# Designing a minibinder for an actinomycete flavodoxin-like protein

The target is a flavodoxin-like domain-containing protein from Actinomycetes.

Target sequence: MRALVVVESVFGNTRRIAEEVARGLAHGLGESGQVRVADVGDAGDPLGGVDLLVVGGPTHAFAMTRMSTRRNAAEQAGGGAQPAETGLREWLATLAEAPMDVRAAAFDTRVDRPRLPGSAAAGAARRLRRLGYDLVARPETFRVSGTQGPLCEGELGRARAWAPASPAPPPPPPAPPERAERRRPDRGSNDP

Starting binder sequence: EMTLEELEFYLKNYSDELKEVRPELEELKNKDEEEYKEDKKEYDSAMAQYEKFKKQEKKMKSQ

The two are predicted to dock like this:
Amino acid sequence: MRALVVVESVFGNTRRIAEEVARGLAHGLGESGQVRVADVGDAGDPLGGVDLLVVGGPTHAFAMTRMSTRRNAAEQAGGGAQPAETGLREWLATLAEAPMDVRAAAFDTRVDRPRLPGSAAAGAARRLRRLGYDLVARPETFRVSGTQGPLCEGELGRARAWAPASPAPPPPPPAPPERAERRRPDRGSNDP
Amino acid sequence: EMTLEELEFYLKNYSDELKEVRPELEELKNKDEEEYKEDKKEYDSAMAQYEKFKKQEKKMKSQ
Repeated sequence: MRALVVVESVFGNTRRIAEEVARGLAHGLGESGQVRVADVGDAGDPLGGVDLLVVGGPTHAFAMTRMSTRRNAAEQAGGGAQPAETGLREWLATLAEAPMDVRAAAFDTRVDRPRLPGSAAAGAARRLRRLGYDLVARPETFRVSGTQGPLCEGELGRARAWAPASPAPPPPPPAPPERAERRRPDRGSNDP
Repeated sequence: EMTLEELEFYLKNYSDELKEVRPELEELKNKDEEEYKEDKKEYDSAMAQYEKFKKQEKKMKSQ
């Protein structure tokens, strides 16, 4: 089972959430699971071999970022920060229709106060659904205390616990012969 | 509590994004009616919030 977490992050808060979501997914999938986190600029085409696609991005105004809001955020960060040319919205626009039975979920980060309408997660989820992905969780929002962070207390733990409620299908049951083996009746020679 | 600096940051983000969304919304109107309705609802809600921010800014600057 393979899961991919694709994230847009300007100030690092959304990336930290994505990493905790990935840790939660890895825990739920166990040893047979593969979970990878990629920035939108590095994600490539996720269609091959992915069973679960989780996407996340910040909500800077009322939806997924656009060039203008990314530019505004880069200016707020100061220094030589350059706005990314590609955010979650642009990356989703490059996706083909989902392969059969690929599951998805979406999350965002946004300021805790004031409470504002709209969410990047809701927009991303709607886009994924129209591409044919099976949305397995409600869009989720994680809160930051100011426009640049930090994350509100407890949000990293909540992200780890949130990791989408519908993980990849369970592996085929192995034959349970070691537990269900009824002691070979004719060859107890290895039995003490 | 929102400071004037924070409010002006929200105003700029809302103004810039609403301007970018408007032509996309008009194109969507003829392309996909169901998606248009959802995006229009989001746009109208954001526009209402933007107007609230503008009134708040005016009040804060008049002090």

All structures and binding effects described here are computed estimates that only experiments could confirm.

## 1. E17Y, Q49V and F53I

In the binder's first helix, Glu17 rests against target Phe62, Arg66 and Thr69. In its second, Gln49 meets target Leu116 and Pro117, and Phe53 meets Leu116. The triple mutant is strongly disfavored by the calculation.

Tyr17 loses Thr69, Val49 reaches only Pro117, and Ile53 hardly grazes Leu116. The smaller side chains probably leave Leu116 poorly covered, though no single swap can be blamed. The starting design remains the current lead.

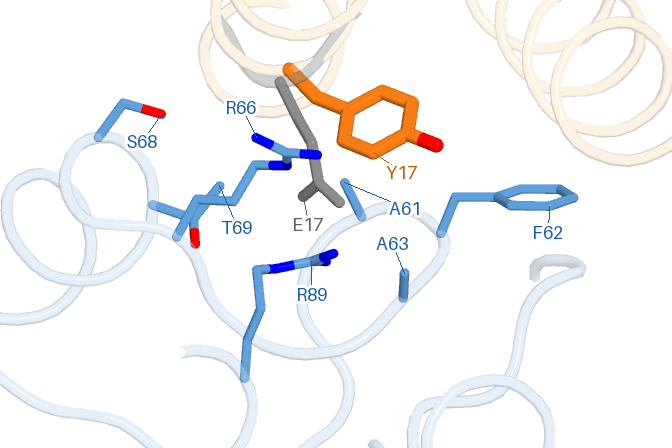
E17Y near target Phe62, Arg66 and Thr69, with the old side chain gray, the new one orange and target residues blue. These views use one predicted model apiece and draw its polar contacts as dashes; the text goes by what most predictions agree on, which may be fewer bonds.

## 2. N13F

Binder Asn13, in the first helix, touches target Thr69 and hydrogen-bonds to Asn72. The calculation disfavors this swap, and it is dropped.

Phe13 spreads across target His60, Ala61, Thr69, Asn72 and Ala73, but its ring cannot make the hydrogen bond. Binder Phe9 also loses target Asn72 and Thr147, suggesting that the added bulk disturbs neighboring contacts.

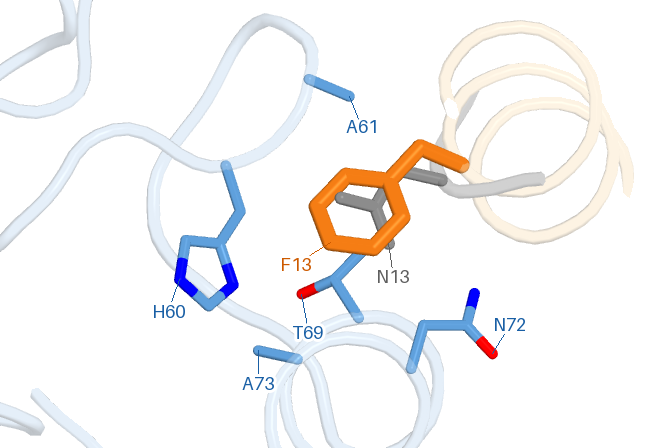
N13F beside target His60, Ala61, Thr69, Asn72 and Ala73.

## 3. F53S

This swap changes only binder Phe53, whose ring lies against target Leu116. The mutant is heavily disfavored and is discarded.

No reliable bound arrangement emerges. Small, polar serine presumably cannot replace the ring's hydrophobic surface, whether that serves to cover Leu116 or to support the binder's own fold.

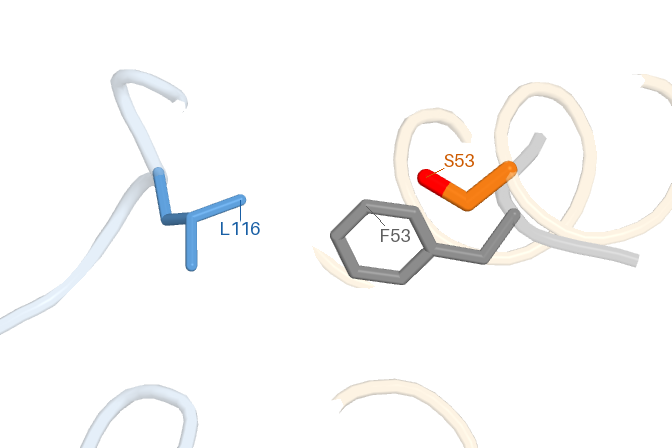
F53S beside target Leu116.

## 4. E42W and A46V

Binder Glu42 and Ala46 lie a turn apart on the second helix, both touching target Phe62. The calculation strongly disfavors the pair, leaving the current lead in place.

The binder's position on the target becomes uncertain. Both replacements are larger, so crowding around Phe62 is plausible, but either could be responsible.

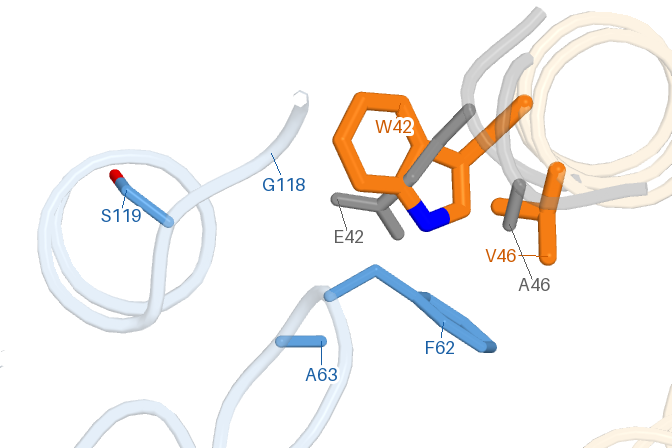
E42W and A46V near target Phe62 and Ala63.

## 5. Y14V, D16L and L18Y

Along the binder's first helix, Tyr14 touches target Ala61 and Phe62 and hydrogen-bonds to the Ala61 backbone. Asp16 hydrogen-bonds to target Asn72, and Leu18 leans on Phe62. Together the swaps are disfavored, and none is kept.

Val14 retains only its packing with Ala61, Leu16 lies against target Ser68 and Asn72, and Tyr18 finds no lasting partner. Reduced coverage of Phe62 may contribute, but the effects cannot be separated.

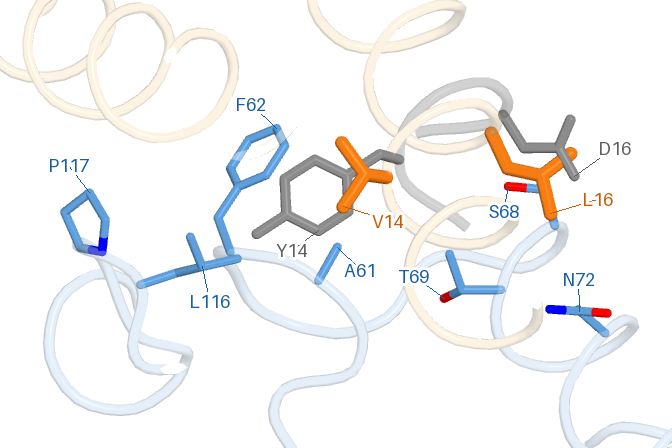
Y14V and D16L near target Ala61, Phe62, Ser68 and Asn72.

## 6. K12A

Binder Lys12 lies against target Asn72 from the first helix. Trimming it to alanine is disfavored by the calculation, so lysine stays.

Ala12 scarcely reaches Asn72, and the salt bridge from binder Asp32 to target Arg130 disappears. Lysine's long chain probably supplies useful packing that a methyl group cannot.

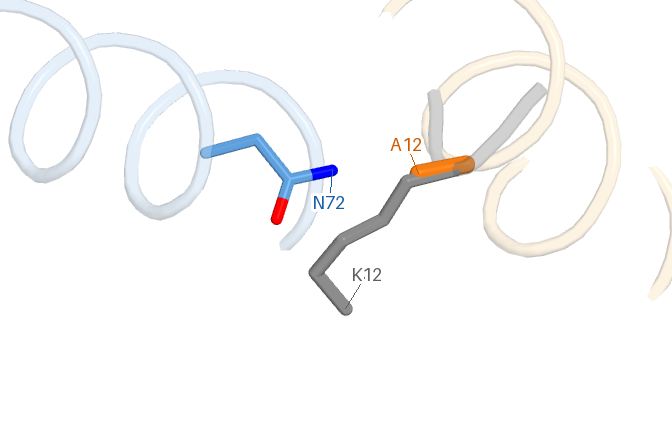
K12A beside target Asn72.

## 7. L18G

Binder Leu18 is one of several residues touching target Phe62. The calculation is essentially indifferent to this swap, and the current lead stands.

Gly18 has little contact with Phe62, and binder Tyr14 loses its hydrogen bond. However, binder Glu17 gains one to the Phe62 backbone, and Glu20 forms a salt bridge with target Arg66. These gains may offset the losses.

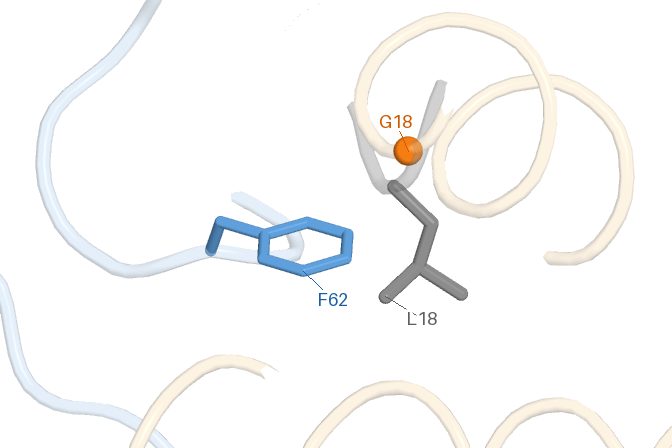
L18G beside target Phe62.

## 8. N13Q and A46G

Binder Asn13 contacts target Thr69 and hydrogen-bonds to Asn72, while binder Ala46 touches target Phe62. This mutant is favored by the calculation and becomes the current lead.

Gln13 keeps both interactions and also nestles against Asn72. Gly46 largely withdraws from Phe62, and binder Glu42 gains a salt bridge to target Arg126. A longer amide may fit better, or glycine may make room, but neither swap is tested alone.

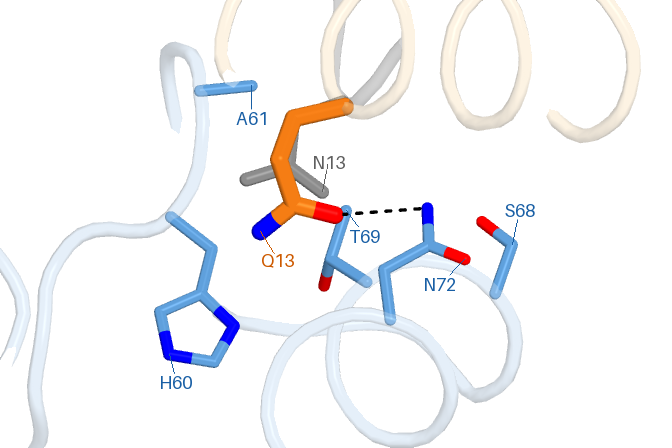
N13Q near target Ser68, Thr69 and Asn72.

## 9. E24Q and E42K

Binder Glu24, in the first helix, forms a salt bridge with target Arg66, and Glu42, in the second, forms one with target Arg126. The mutant is neither favored nor disfavored and is not adopted.

Gln24 makes little contact, while Lys42 puts a positive charge near Arg126. Binder Glu38 now pairs with that arginine, perhaps compensating. Neither original bridge appears essential.

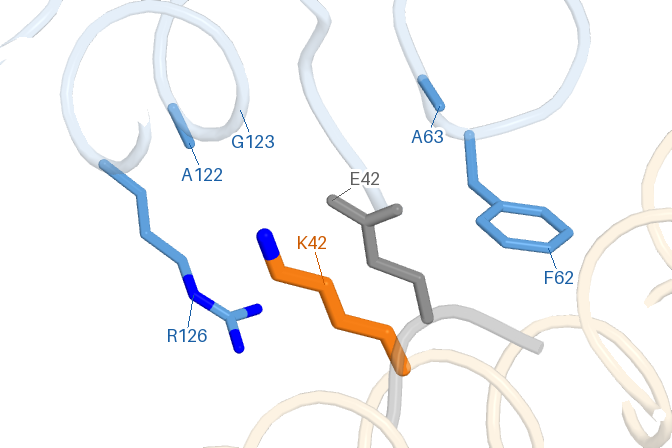
E42K near target Phe62 and Arg126.

## 10. E24S, E35Q and Q49E

Binder Glu24 pairs with target Arg66, and Glu35, on the second helix, with target Arg126, Arg127 and Arg130. Binder Gln49 covers target Leu116 and Pro117. The calculation comes out strongly against this combination, which is set aside.

Ser24 loses contact, Gln35 keeps only packing and a hydrogen bond with Arg130, and Glu49 touches only Pro117. Binder Asp39 also loses its bridge to Arg126. Weaker charge pairing and a new charge beside a nonpolar patch could both be costly.

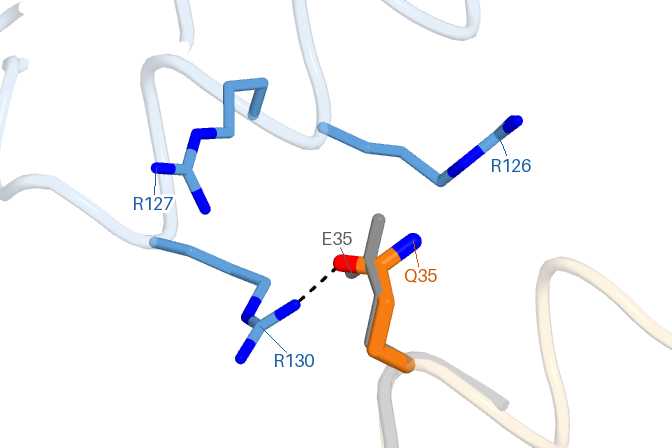
E35Q facing target Arg126, Arg127 and Arg130.

## 11. F9Y and Y10H

Early in the first helix, binder Phe9 lies against target Asn72, Gln76 and Thr147, and Tyr10 against target Pro114 and Thr147. The calculation shows no real preference, so the current lead is retained.

Tyr9 preserves the ring's contacts and adds target Ala73, whereas His10 only brushes target Val111, Pro114 and Leu116. Both swaps may be tolerated, or a gain may cancel a loss.

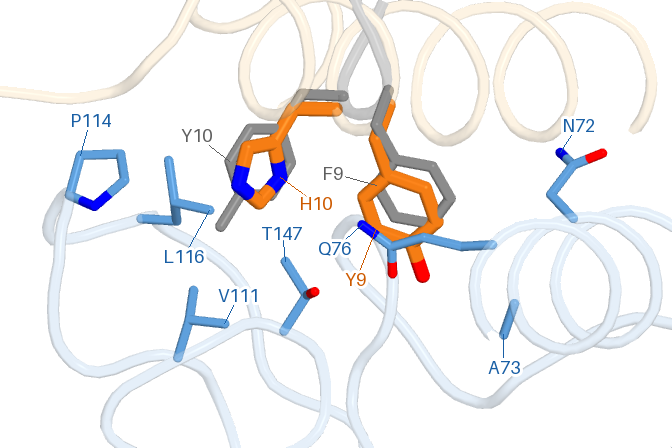
F9Y and Y10H near target Asn72, Gln76, Pro114 and Thr147.

## 12. E17D and E38K

Binder Glu17 touches target Ala61, Phe62 and Thr69 and forms a salt bridge with Arg66. Binder Glu38, on the second helix, rests against target Arg126. These swaps are disfavored and go no further.

The shorter Asp17 keeps its bridge but loses Thr69, and Lys38 hardly meets Arg126. Lost reach or charge repulsion could explain the result.

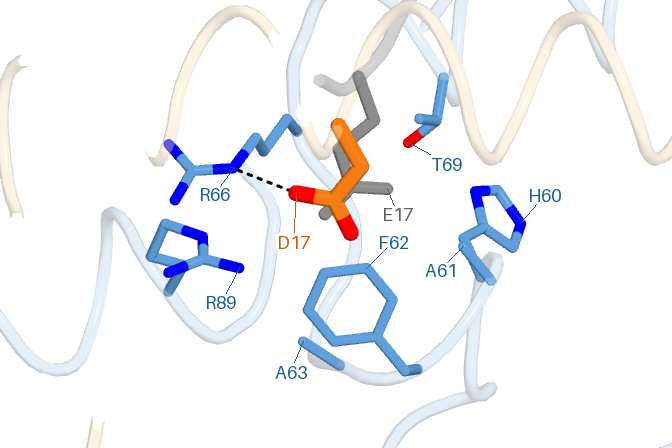
E17D near target Ala61, Phe62, Arg66 and Thr69.

## 13. V21A, E34D and Q49M

Binder Val21, in the first helix, touches target Arg66. In the second, Glu34 only skims target Arg130, and Gln49 meets target Leu116 and Pro117. The calculation rates the mutant about level with the current lead, which stays.

Ala21 and Asp34 make only faint contact with their arginines. Met49 keeps both partners, suggesting that a long, uncharged side chain suits this spot.

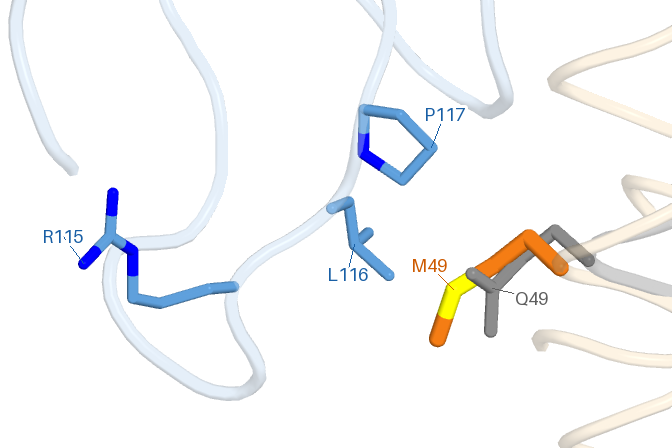
Q49M beside target Leu116 and Pro117.

## 14. K12E and Q13R

Binder Lys12 and Gln13 both lie against target Asn72, with Gln13 also hydrogen-bonding to it and touching Thr69. The double mutant is sharply disfavored and is rejected.

Glu12 has no stable contact, and Arg13 merely grazes target Asn72 and Gln76. Binder Asp16 and Glu20 lose their hydrogen bonds to target Asn72 and Ser68. Disruption of this polar network probably accounts for the decline.

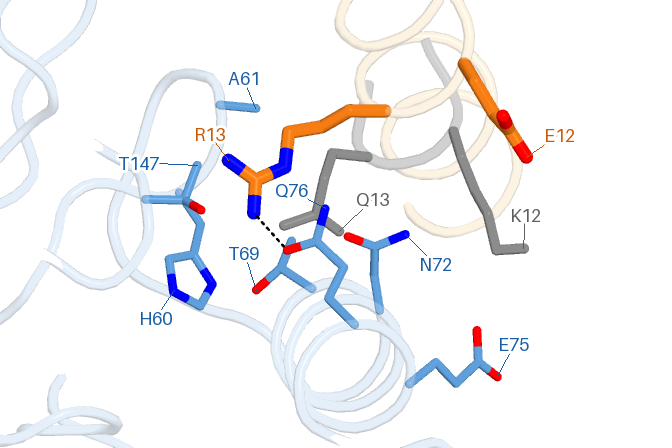
Q13R and K12E near target Thr69, Asn72 and Gln76.

## 15. F9A, D16H and E42L

Binder Phe9 covers target Asn72, Gln76 and Thr147, Asp16 hydrogen-bonds to Asn72, and Glu42 pairs with target Arg126. The calculation strongly disfavors the mutant, and the current lead is unchanged.

The binder shifts on the target. Ala9 loses contact, His16 scarcely meets Asn72, and Leu42 settles against target Phe62. Binder Lys12 and Gln13 also lose contacts, so the first helix has probably slipped from its seat.

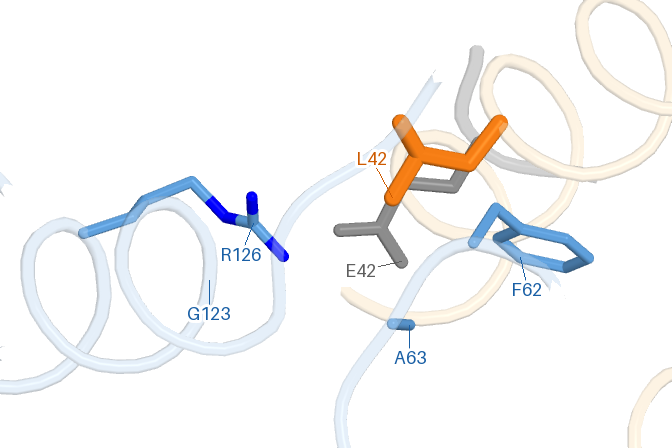
E42L near target Phe62 and Arg126.

## 16. F9L

Here binder Phe9, which spans target Asn72, Gln76 and Thr147, is swapped alone. Leucine is strongly disfavored by the calculation, so phenylalanine remains.

Leu9 reaches only Gln76, and binder Gln13 loses its hold on target Thr69 and Asn72. Hydrophobicity alone seems insufficient. Since tyrosine is tolerated in mutant 11, a broad, flat ring is probably what steadies this stretch.

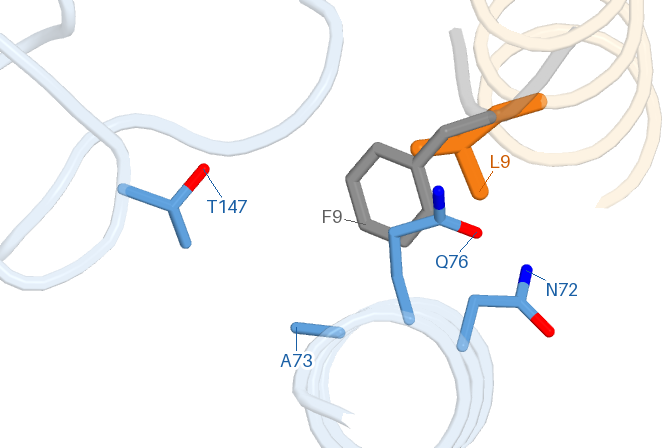
F9L near target Asn72, Gln76 and Thr147.

## 17. E42R

Binder Glu42 forms a salt bridge with target Arg126, and this swap reverses its charge. The calculation favors the mutant, making it the current lead.

Arg42 lies against Arg126 despite their like charges, and binder Glu20 gains a salt bridge to target Arg66. Arginines can stack, but that bridge also appears in disfavored mutants, and the contacts do not clearly explain the gain.

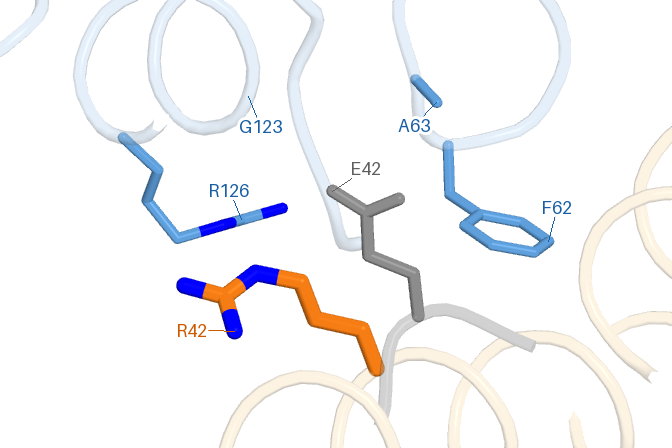
E42R near target Phe62 and Arg126.

## 18. D16L, V21T and R42A

Binder Asp16 touches target Ser68 and hydrogen-bonds to Asn72, Val21 only brushes target Arg66, and Arg42 lies against target Arg126. The combination is favored by the calculation, and all three swaps are kept.

Leu16 trades the hydrogen bond for packing across target Ser68, Thr69 and Asn72. The Thr21 hydroxyl hydrogen-bonds to Arg66, and Ala42 removes the like charge near Arg126. Each could help, but none is isolated, and D16L also appears in disfavored mutant 5.

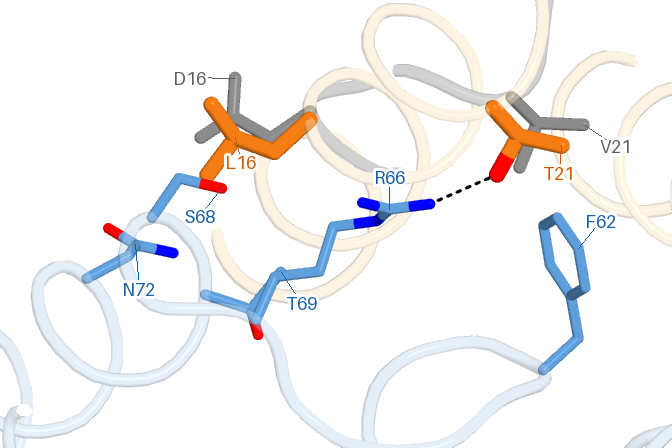
D16L and V21T near target Arg66, Ser68, Thr69 and Asn72.

## The final design and what the predictions favor

Mutant 18 is the best design overall, carrying N13Q, D16L, V21T, E42A and A46G. The calculation favors it strongly over the start and places it on the target with confidence.

Final binder sequence: EMTLEELEFYLKQYSLELKETRPELEELKNKDEEEYKEDKKAYDSGMAQYEKFKKQEKKMKSQ

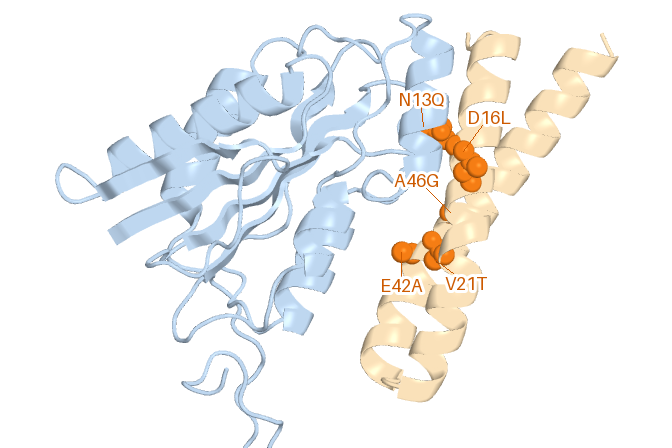
The final complex, with the target pale blue, the binder pale orange and side chains that differ from the start as orange spheres.

Along the target helix bearing Thr69, Asn72 and Gln76, the predictions favor an aromatic ring at binder position 9, lysine over alanine at 12 and a hydrogen-bonding amide at 13. Leucine can serve at 16. Smaller aliphatic residues at 9 and phenylalanine or arginine at 13 are best avoided.

On the target's loops, the favored designs keep binder Phe53 and a long, uncharged residue at 49 against Leu116. They place binder Tyr14 against target Phe62, with small residues at 42 and 46 in the final design. Serine at 53 is strongly disfavored, as is enlarging 42 and 46 together.

The target's arginines are met mainly by acids: binder Glu17, Glu20 and Glu24, helped by Thr21, at Arg66, and binder Glu35 and Asp39 at the Arg126 and Arg130 patch. Much of this evidence comes from combined swaps, and position 42 needs no acid. The predictions favor preserving the aromatic anchors and the polar network around target Asn72 over simply adding contacts or charge pairs.